The target was a DUF4326 domain-containing protein.

Target sequence: MKPDITVVNKHHKAVGEYIGRGSPLGNPIPINNEIGDTRTVVIAKYKVWLDQKIADEDPVVCNELNRLAHIVMQDKPLRLVCYCKPQACHGDVIRAVLLKALKDLK

Starting antibody Fv, numbered sequentially along each chain: VH: QVQLQQPGAELVKPGASVKLSCKASGYTFTRFNMHWVKQRPGRGLEWIGRIRPYNGNTKYNEKFKSKATLTVDKPSSTAYMQLSSLTSEDSAVYYCARVISTINPSIAYWGQGTTLTVSS VL: QAVVTQESALTTSPGETVTLTCRSSTGLSIDAYIPNWVQEKPDHLFTGLIGGTNLRFPGVPARFSGSLIGDKAALTITGAQTEDEAIYFCALLHNKLWVFGGGTKLTVL

Structure prediction before any mutation:
Amino acid sequence: MKPDITVVNKHHKAVGEYIGRGSPLGNPIPINNEIGDTRTVVIAKYKVWLDQKIADEDPVVCNELNRLAHIVMQDKPLRLVCYCKPQACHGDVIRAVLLKALKDLK
Amino acid sequence: QVQLQQPGAELVKPGASVKLSCKASGYTFTRFNMHWVKQRPGRGLEWIGRIRPYNGNTKYNEKFKSKATLTVDKPSSTAYMQLSSLTSEDSAVYYCARVISTINPSIAYWGQGTTLTVSS
Amino acid sequence: QAVVTQESALTTSPGETVTLTCRSSTGLSIDAYIPNWVQEKPDHLFTGLIGGTNLRFPGVPARFSGSLIGDKAALTITGAQTEDEAIYFCALLHNKLWVFGGGTKLTVL
């Protein structure tokens, strides 16, 4: 069965697991347009941050990722709710990490 | 079909060293941390340490830093634990165990253990 | 240094729901730890059950679930079965160090 993980925009009345600011997986990295940060650069910086938190075995990040993985392992759709879709966002990074980890769990 | 194969028993004399093996199969050996755990009757489980087979990096329980040395052999997909200066307190069952995933450091797959007897 | 405390023994019956708990002596909130539940059956047969808050490992029956309750990690068996009679260890990860509890012997009568 294919995992069903999508990133959805909260403004579209989406129901799911919130990943925005204030959540355990919220992007702590601000966009600074004055120094040329693009959406791609901010997302790349988020990936570095997330990879480091996983490598550090940070309990806040790891426990939340594993809570989300559990939802998918129950064959339930997982909706990662943010404010940025349809534009690329940090939720795409989270989705990729979860999909890779779920292959390890099969 | 993750499997961790350990010898069933080892008999050694006090003062000697022993190198316990854990042969991994059914997965990509270098992707997952390997842990070692000691079990004595009535004393529960003690975490000894872990090794990252990718780069050989180790982390030890302070209690075991001078006792145990963890290594890997990547070509054979085998993890090793050397125990030095053996005493009767080292008589125990020793397990290797693999983490569940790259995002979850929890220990999930266990070998059947090696019973180490340190006897005169 | 830290001590991880579990009930020493619990008794249940087939079909009952039982909850095992696990806490650290450090006084830190349970969300400062990554919990891990492991089952030991006779002849040193260890099977990982759950890691993190609630991730059930492949092949583990759905009756096993994990949670956080107050300052404790908890393992709940919903509808216990006779084959669930075993010793259950909790381990807590903090600052890259795993500490095991003393284990809970679960009897199913």

Every structure and outcome here was computed, and none was measured.

## Mutant 1

The complex with light I34->G and K96->S was predicted to be far weaker than with the starting design, our initial template. Light I34 had rested against target P59 and C62, and light K96 against target D56. Shortening both plausibly removed that support, but the mutant could not be placed reliably.

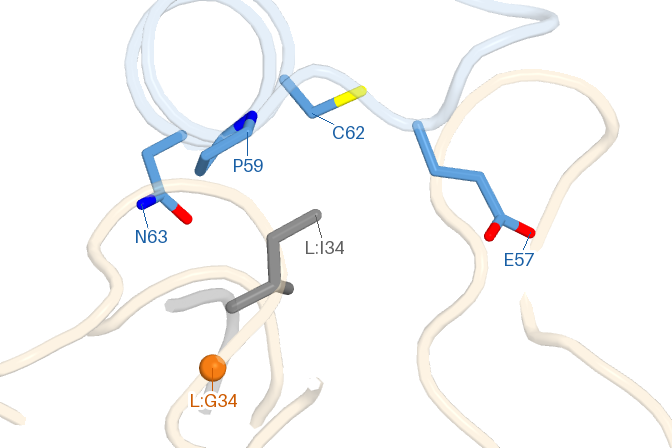
Light I34->G, overlaid on the earlier pose near target P59 and C62, with the old side chain gray, the new one orange and target residues blue. Here and below, any dashes link polar atoms that lie close in one sampled model; the text goes by what most predictions agree on, which may be fewer bonds.

## Mutant 2

Through heavy S101->T and N104->M, predicted affinity rose. Serine had only grazed target D104 and L105, whereas threonine, one methyl larger, packed against both and A101. Methionine gave up a hydrogen bond to target N66 but lay against L65 and N66. Nearby, heavy T102 gained a backbone hydrogen bond to target D104. Closer packing of CDR-H3 may explain the gain, and this became the template.

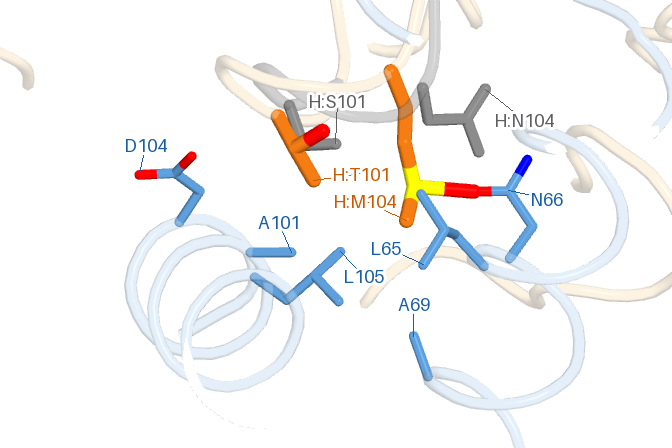
Heavy N104->M and S101->T with target L65, N66, A101, D104 and L105.

## Mutant 3

Light D31->S, A32->Q, L55->F and H94->R probably enhanced recognition, according to the model. Leucine at light 55 had touched target N66, A69, H70 and L105, and the broader phenylalanine ring also reached M73. Light 31 and 32 stayed peripheral, and light 94 made no lasting contact. The ring was an attractive explanation, though untested alone. All four were carried forward.

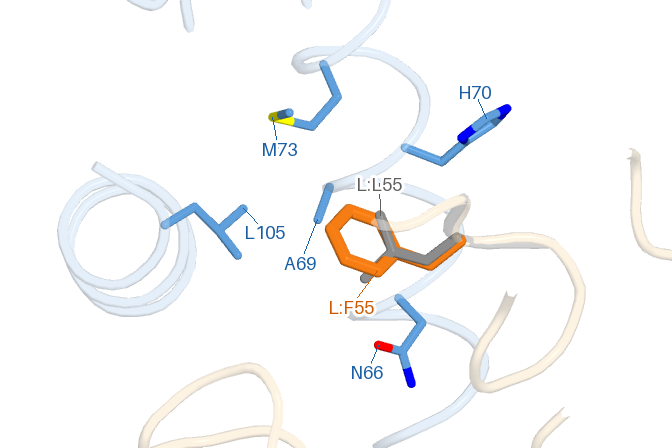
Light L55->F with target N66, A69, H70, M73 and L105.

## Mutant 4

With heavy R31->S and R52->S plus light N54->G and L93->I, predicted engagement was severely impaired. Heavy 31 lost its salt bridge to target D104, and heavy 52 its faint touch on A55. Light 54 lost packing on target R67 and H70 and a backbone hydrogen bond to H70, while light 93 drew back from target E57. Any of these could have contributed. The template stayed.

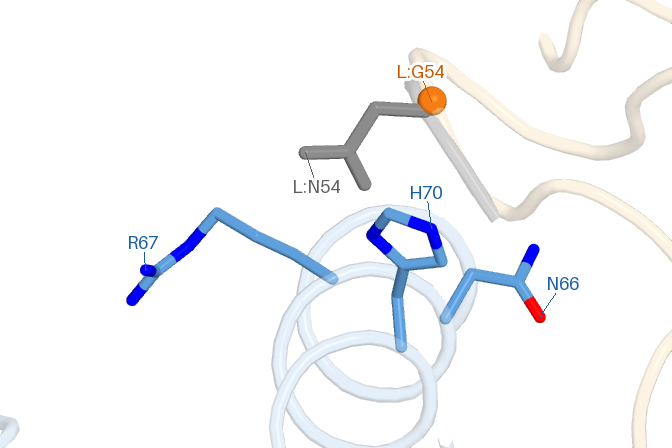
Light N54->G with target N66, R67 and H70.

## Mutant 5

With heavy F32->Q and light I34->L, F55->Q and L93->F, the modelled hold loosened sharply. The antibody adopted a different pose. Heavy 32 left target D104, light 34 moved from target P59 and C62 to N66 and H70, and light 93 left target E57. Of its former partners, light 55 kept only target M73. Trading two aromatic rings for polar amides may have unseated the interface.

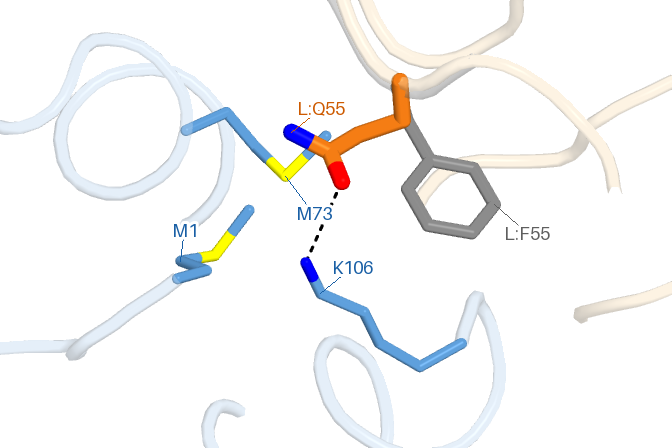
Light F55->Q with target M1, M73 and K106, the old binder superimposed on the new pose.

## Mutant 6

Heavy T102->Y with light K96->G likely disfavored complex formation. Threonine had held target D104 through backbone and side-chain hydrogen bonds. The bulkier tyrosine lay against K100 and A101 instead, and heavy T101 also lost target D104. Light 96 gave up target D56 and only brushed E57. The new packing apparently did not repay these losses, and neither substitution was adopted.

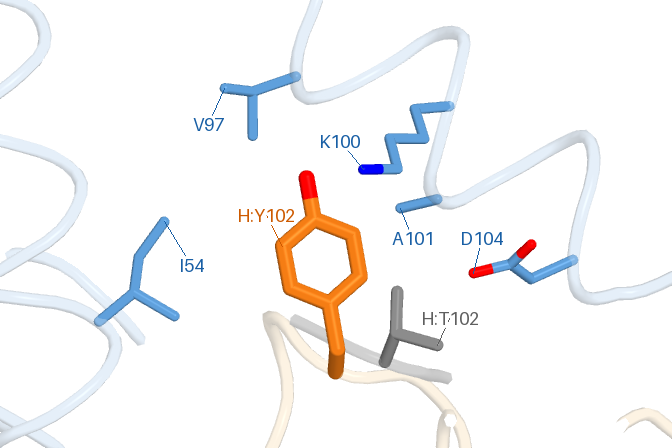
Heavy T102->Y with target K100, A101 and D104.

## Mutant 7

The mutant carrying heavy F32->S and M104->Q with light I34->A and N54->F was predicted to bind far less tightly. The original residues had contacted, in order, target D104, N66, the P59 and C62 pair, and the R67 and H70 pair. With no dependable pose, the cause stayed uncertain, although light I34 had now been replaced in three steep declines.

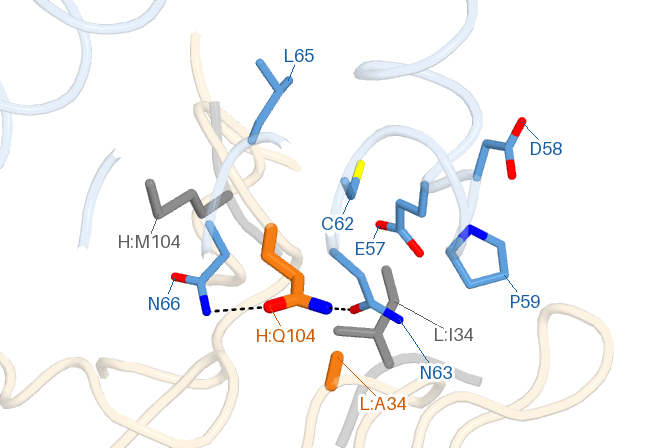
Heavy M104->Q and light I34->A with target P59, C62, L65 and N66.

## Mutant 8

Light Y33->R, G51->N, G52->D and N54->D made predicted affinity fall steeply. Light Y33 and N54 had formed backbone hydrogen bonds with target N63 and H70, respectively, and the glycines had skimmed target N66. Added bulk and charge may have crowded or reshaped CDR-L2, but no trustworthy pose emerged to show it.

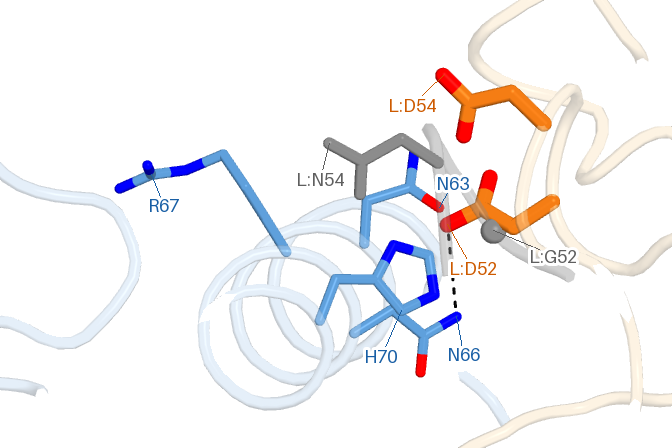
Light N54->D and G52->D with target N63, N66, R67 and H70.

## Mutant 9

Per the model, heavy I100->L, M104->N and I107->M with light K96->G probably improved recognition. The restored asparagine again hydrogen-bonded to target N66, and heavy I103 gained packing and a backbone hydrogen bond there. Heavy 100 still leaned on target L105, heavy 107 made no steady contact, and light 96 released target D56.

Better pairing with target N66 may have outweighed the hydrogen bonds lost from heavy T102 and light N54. This became the template. Since it included light K96->G, suspicion for mutant 6 shifted toward the tyrosine.

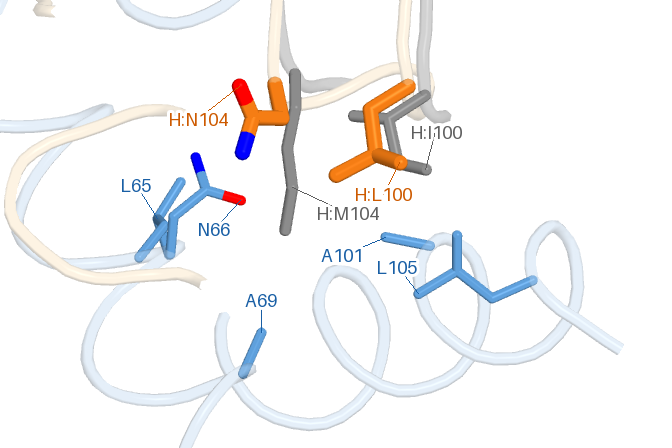
Heavy M104->N and I100->L with target L65, N66, A101 and L105.

## Mutant 10

With heavy V99->D, T101->S and T102->E plus light N54->G, engagement was likely preserved. Glutamate turned a marginal position into a salt bridge with target K100, but sat near the negative D104, so the effects may have cancelled. Heavy 101 eased off target L105, and heavy 99 stayed out of contact. Light N54 had already become peripheral, perhaps explaining why glycine was tolerated here. The template was retained.

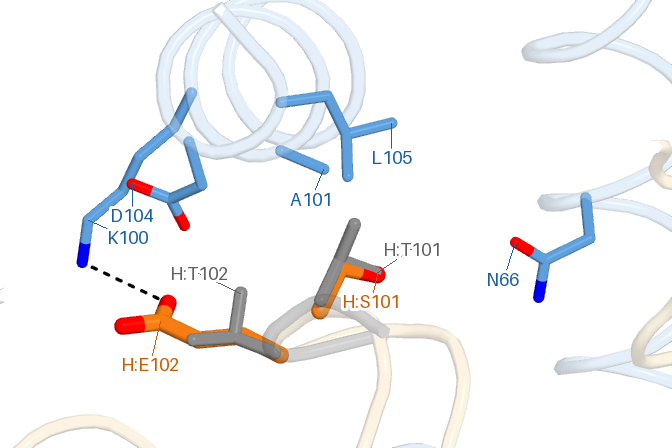
Heavy T102->E and T101->S with target K100, D104 and L105.

## Mutant 11

Heavy N57->D and T101->S with light Q32->A and R94->H left the predicted hold essentially unchanged, and the template stood. Heavy 101 again receded from target L105, light 32 still grazed target P59, and the other two made no steady contact. Reversing two substitutions from mutant 3 without apparent cost pointed to light L55->F or D31->S for that gain.

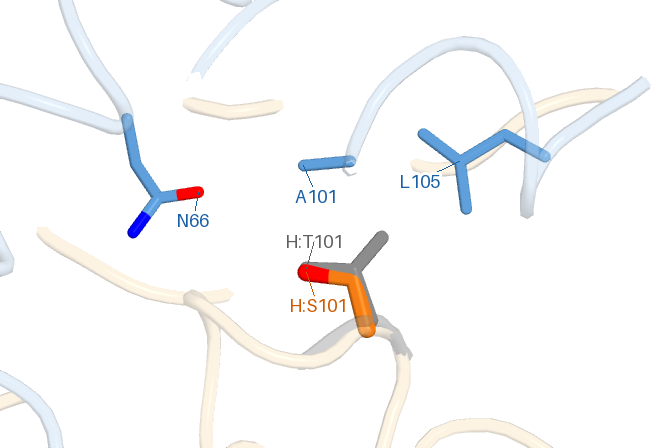
Heavy T101->S with target N66, A101 and L105.

## Mutant 12

Light Y33->F, T53->N, N54->Y and F55->Y likely disfavored the complex. Light 33 kept its backbone hydrogen bond to target N63, but light 53 exchanged its own for packing. Light 54 settled against target R67, and light 55 kept the same partners. Light R56 lost a backbone hydrogen bond to target H70. A subtly displaced CDR-L2 could have been responsible.

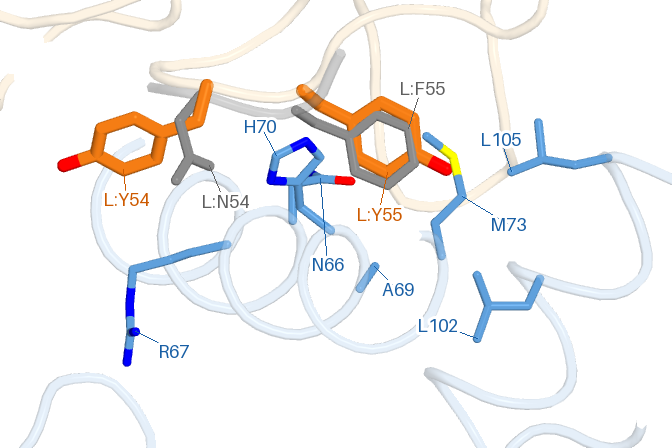
Light F55->Y and N54->Y with target N66, R67, H70, M73 and L105.

## Mutant 13

With heavy L100->V and I103->Y plus light Y33->L and L93->I, the complex was predicted to be much weaker. Tyrosine at heavy 103 reached further, to target L65, V97 and L98, but lost the backbone hydrogen bond to N66. Heavy 100 retreated from target L105 and light 93 from target E57, while light 33 kept its bond to target N63. Light I34, F55 and R56 also shed contacts, so the large ring may have pushed its surroundings out of place.

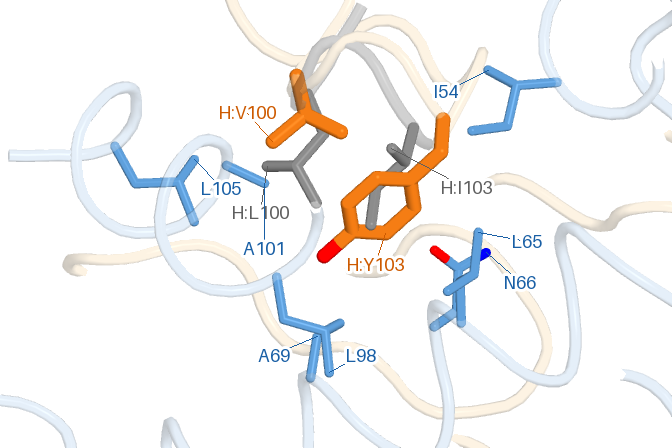
Heavy I103->Y and L100->V with target I54, L65, N66, L98 and L105.

## Mutant 14

Through heavy N57->D and S106->A, predicted affinity held steady, and the template remained. Neither position contacted the target consistently, before or after. Light R56 lost its bond to target H70 here too, suggesting that this loss alone did not explain the preceding declines.

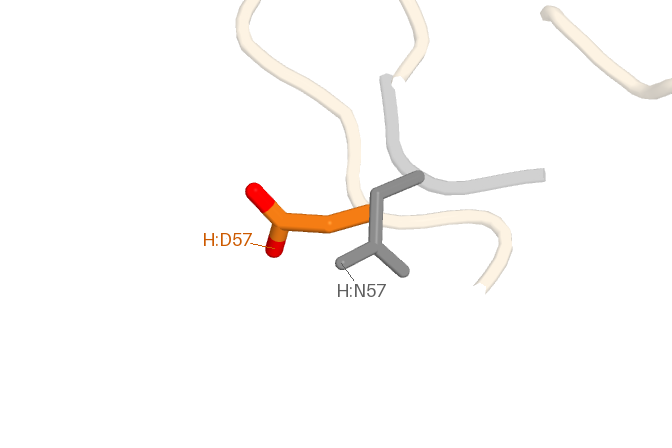
Heavy N57->D, with no target residue near enough to draw.

## Mutant 15

Heavy I103->A and Y109->F with light G52->L and F55->P probably impaired recognition greatly, by the model's account. Alanine kept target I54 but lost N66 and A101, and heavy 109 lost a faint touch on target L105. Proline retained target N66 and H70 but abandoned A69, M73 and L105. Leucine at light 52 pressed against target N63 and N66, where glycine had left room. Stripping two hydrophobic anchors was a plausible cause.

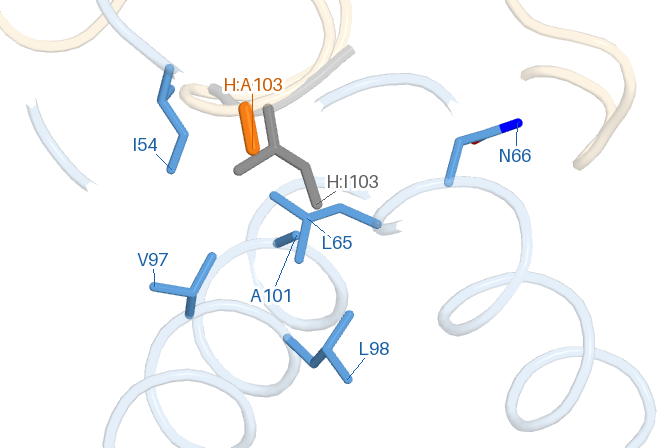
Heavy I103->A with target I54, L65, N66 and A101.

## Mutant 16

With heavy N57->D and light S29->P, engagement was expected to be preserved. Neither position made steady target contact in either form. Heavy R31 no longer sat near the similarly charged target K100, but this brought no evident benefit, and the template was kept.

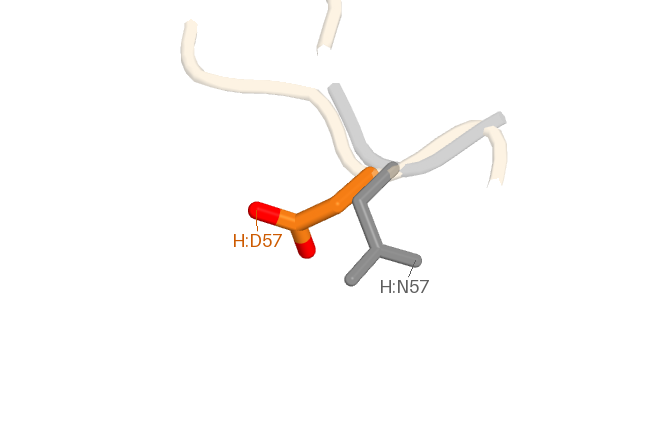
Heavy N57->D, shown without target residues because none lay close by.

## The resulting design

Mutant 9 was the best overall, with a confidently modelled interface and far better predicted binding than the start. It carried heavy I100->L, S101->T and I107->M, and light D31->S, A32->Q, L55->F, H94->R and K96->G.

Final sequence: VH: QVQLQQPGAELVKPGASVKLSCKASGYTFTRFNMHWVKQRPGRGLEWIGRIRPYNGNTKYNEKFKSKATLTVDKPSSTAYMQLSSLTSEDSAVYYCARVLTTINPSMAYWGQGTTLTVSS VL: QAVVTQESALTTSPGETVTLTCRSSTGLSISQYIPNWVQEKPDHLFTGLIGGTNFRFPGVPARFSGSLIGDKAALTITGAQTEDEAIYFCALLRNGLWVFGGGTKLTVL

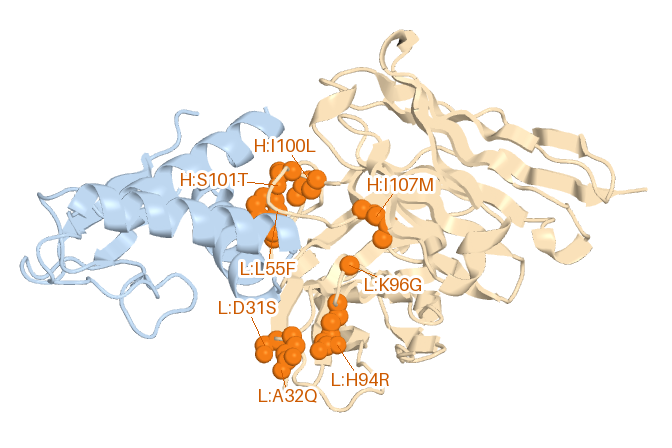
The whole final complex, with the target pale blue, the binder pale orange and side chains that differ from the start as orange spheres.

## What the target wanted

The predictions favored hydrophobic cover over this mostly helical surface, though substitutions always came in groups, so single-position preferences remained inferences. Phenylalanine at light 55 spanned target N66, A69, H70, M73 and L105. Aliphatic side chains suited the other anchors: heavy I103 against target I54 and A101, heavy L100 against target L105, light I34 against target P59 and C62, and light L93 against target E57.

Among polar contacts, the predictions favored an amide at heavy 104 for target N66, although methionine was also accommodated, and backbone hydrogen bonds from heavy I103 to target N66 and from light Y33 and T53 to target N63. Target D104 was met by a positive charge at heavy R31 and a ring at heavy F32.

The predictions disfavored combinations that shrank the hydrophobic anchors, put tyrosine at heavy 102 or 103, or filled in the glycines at light 51 and 52.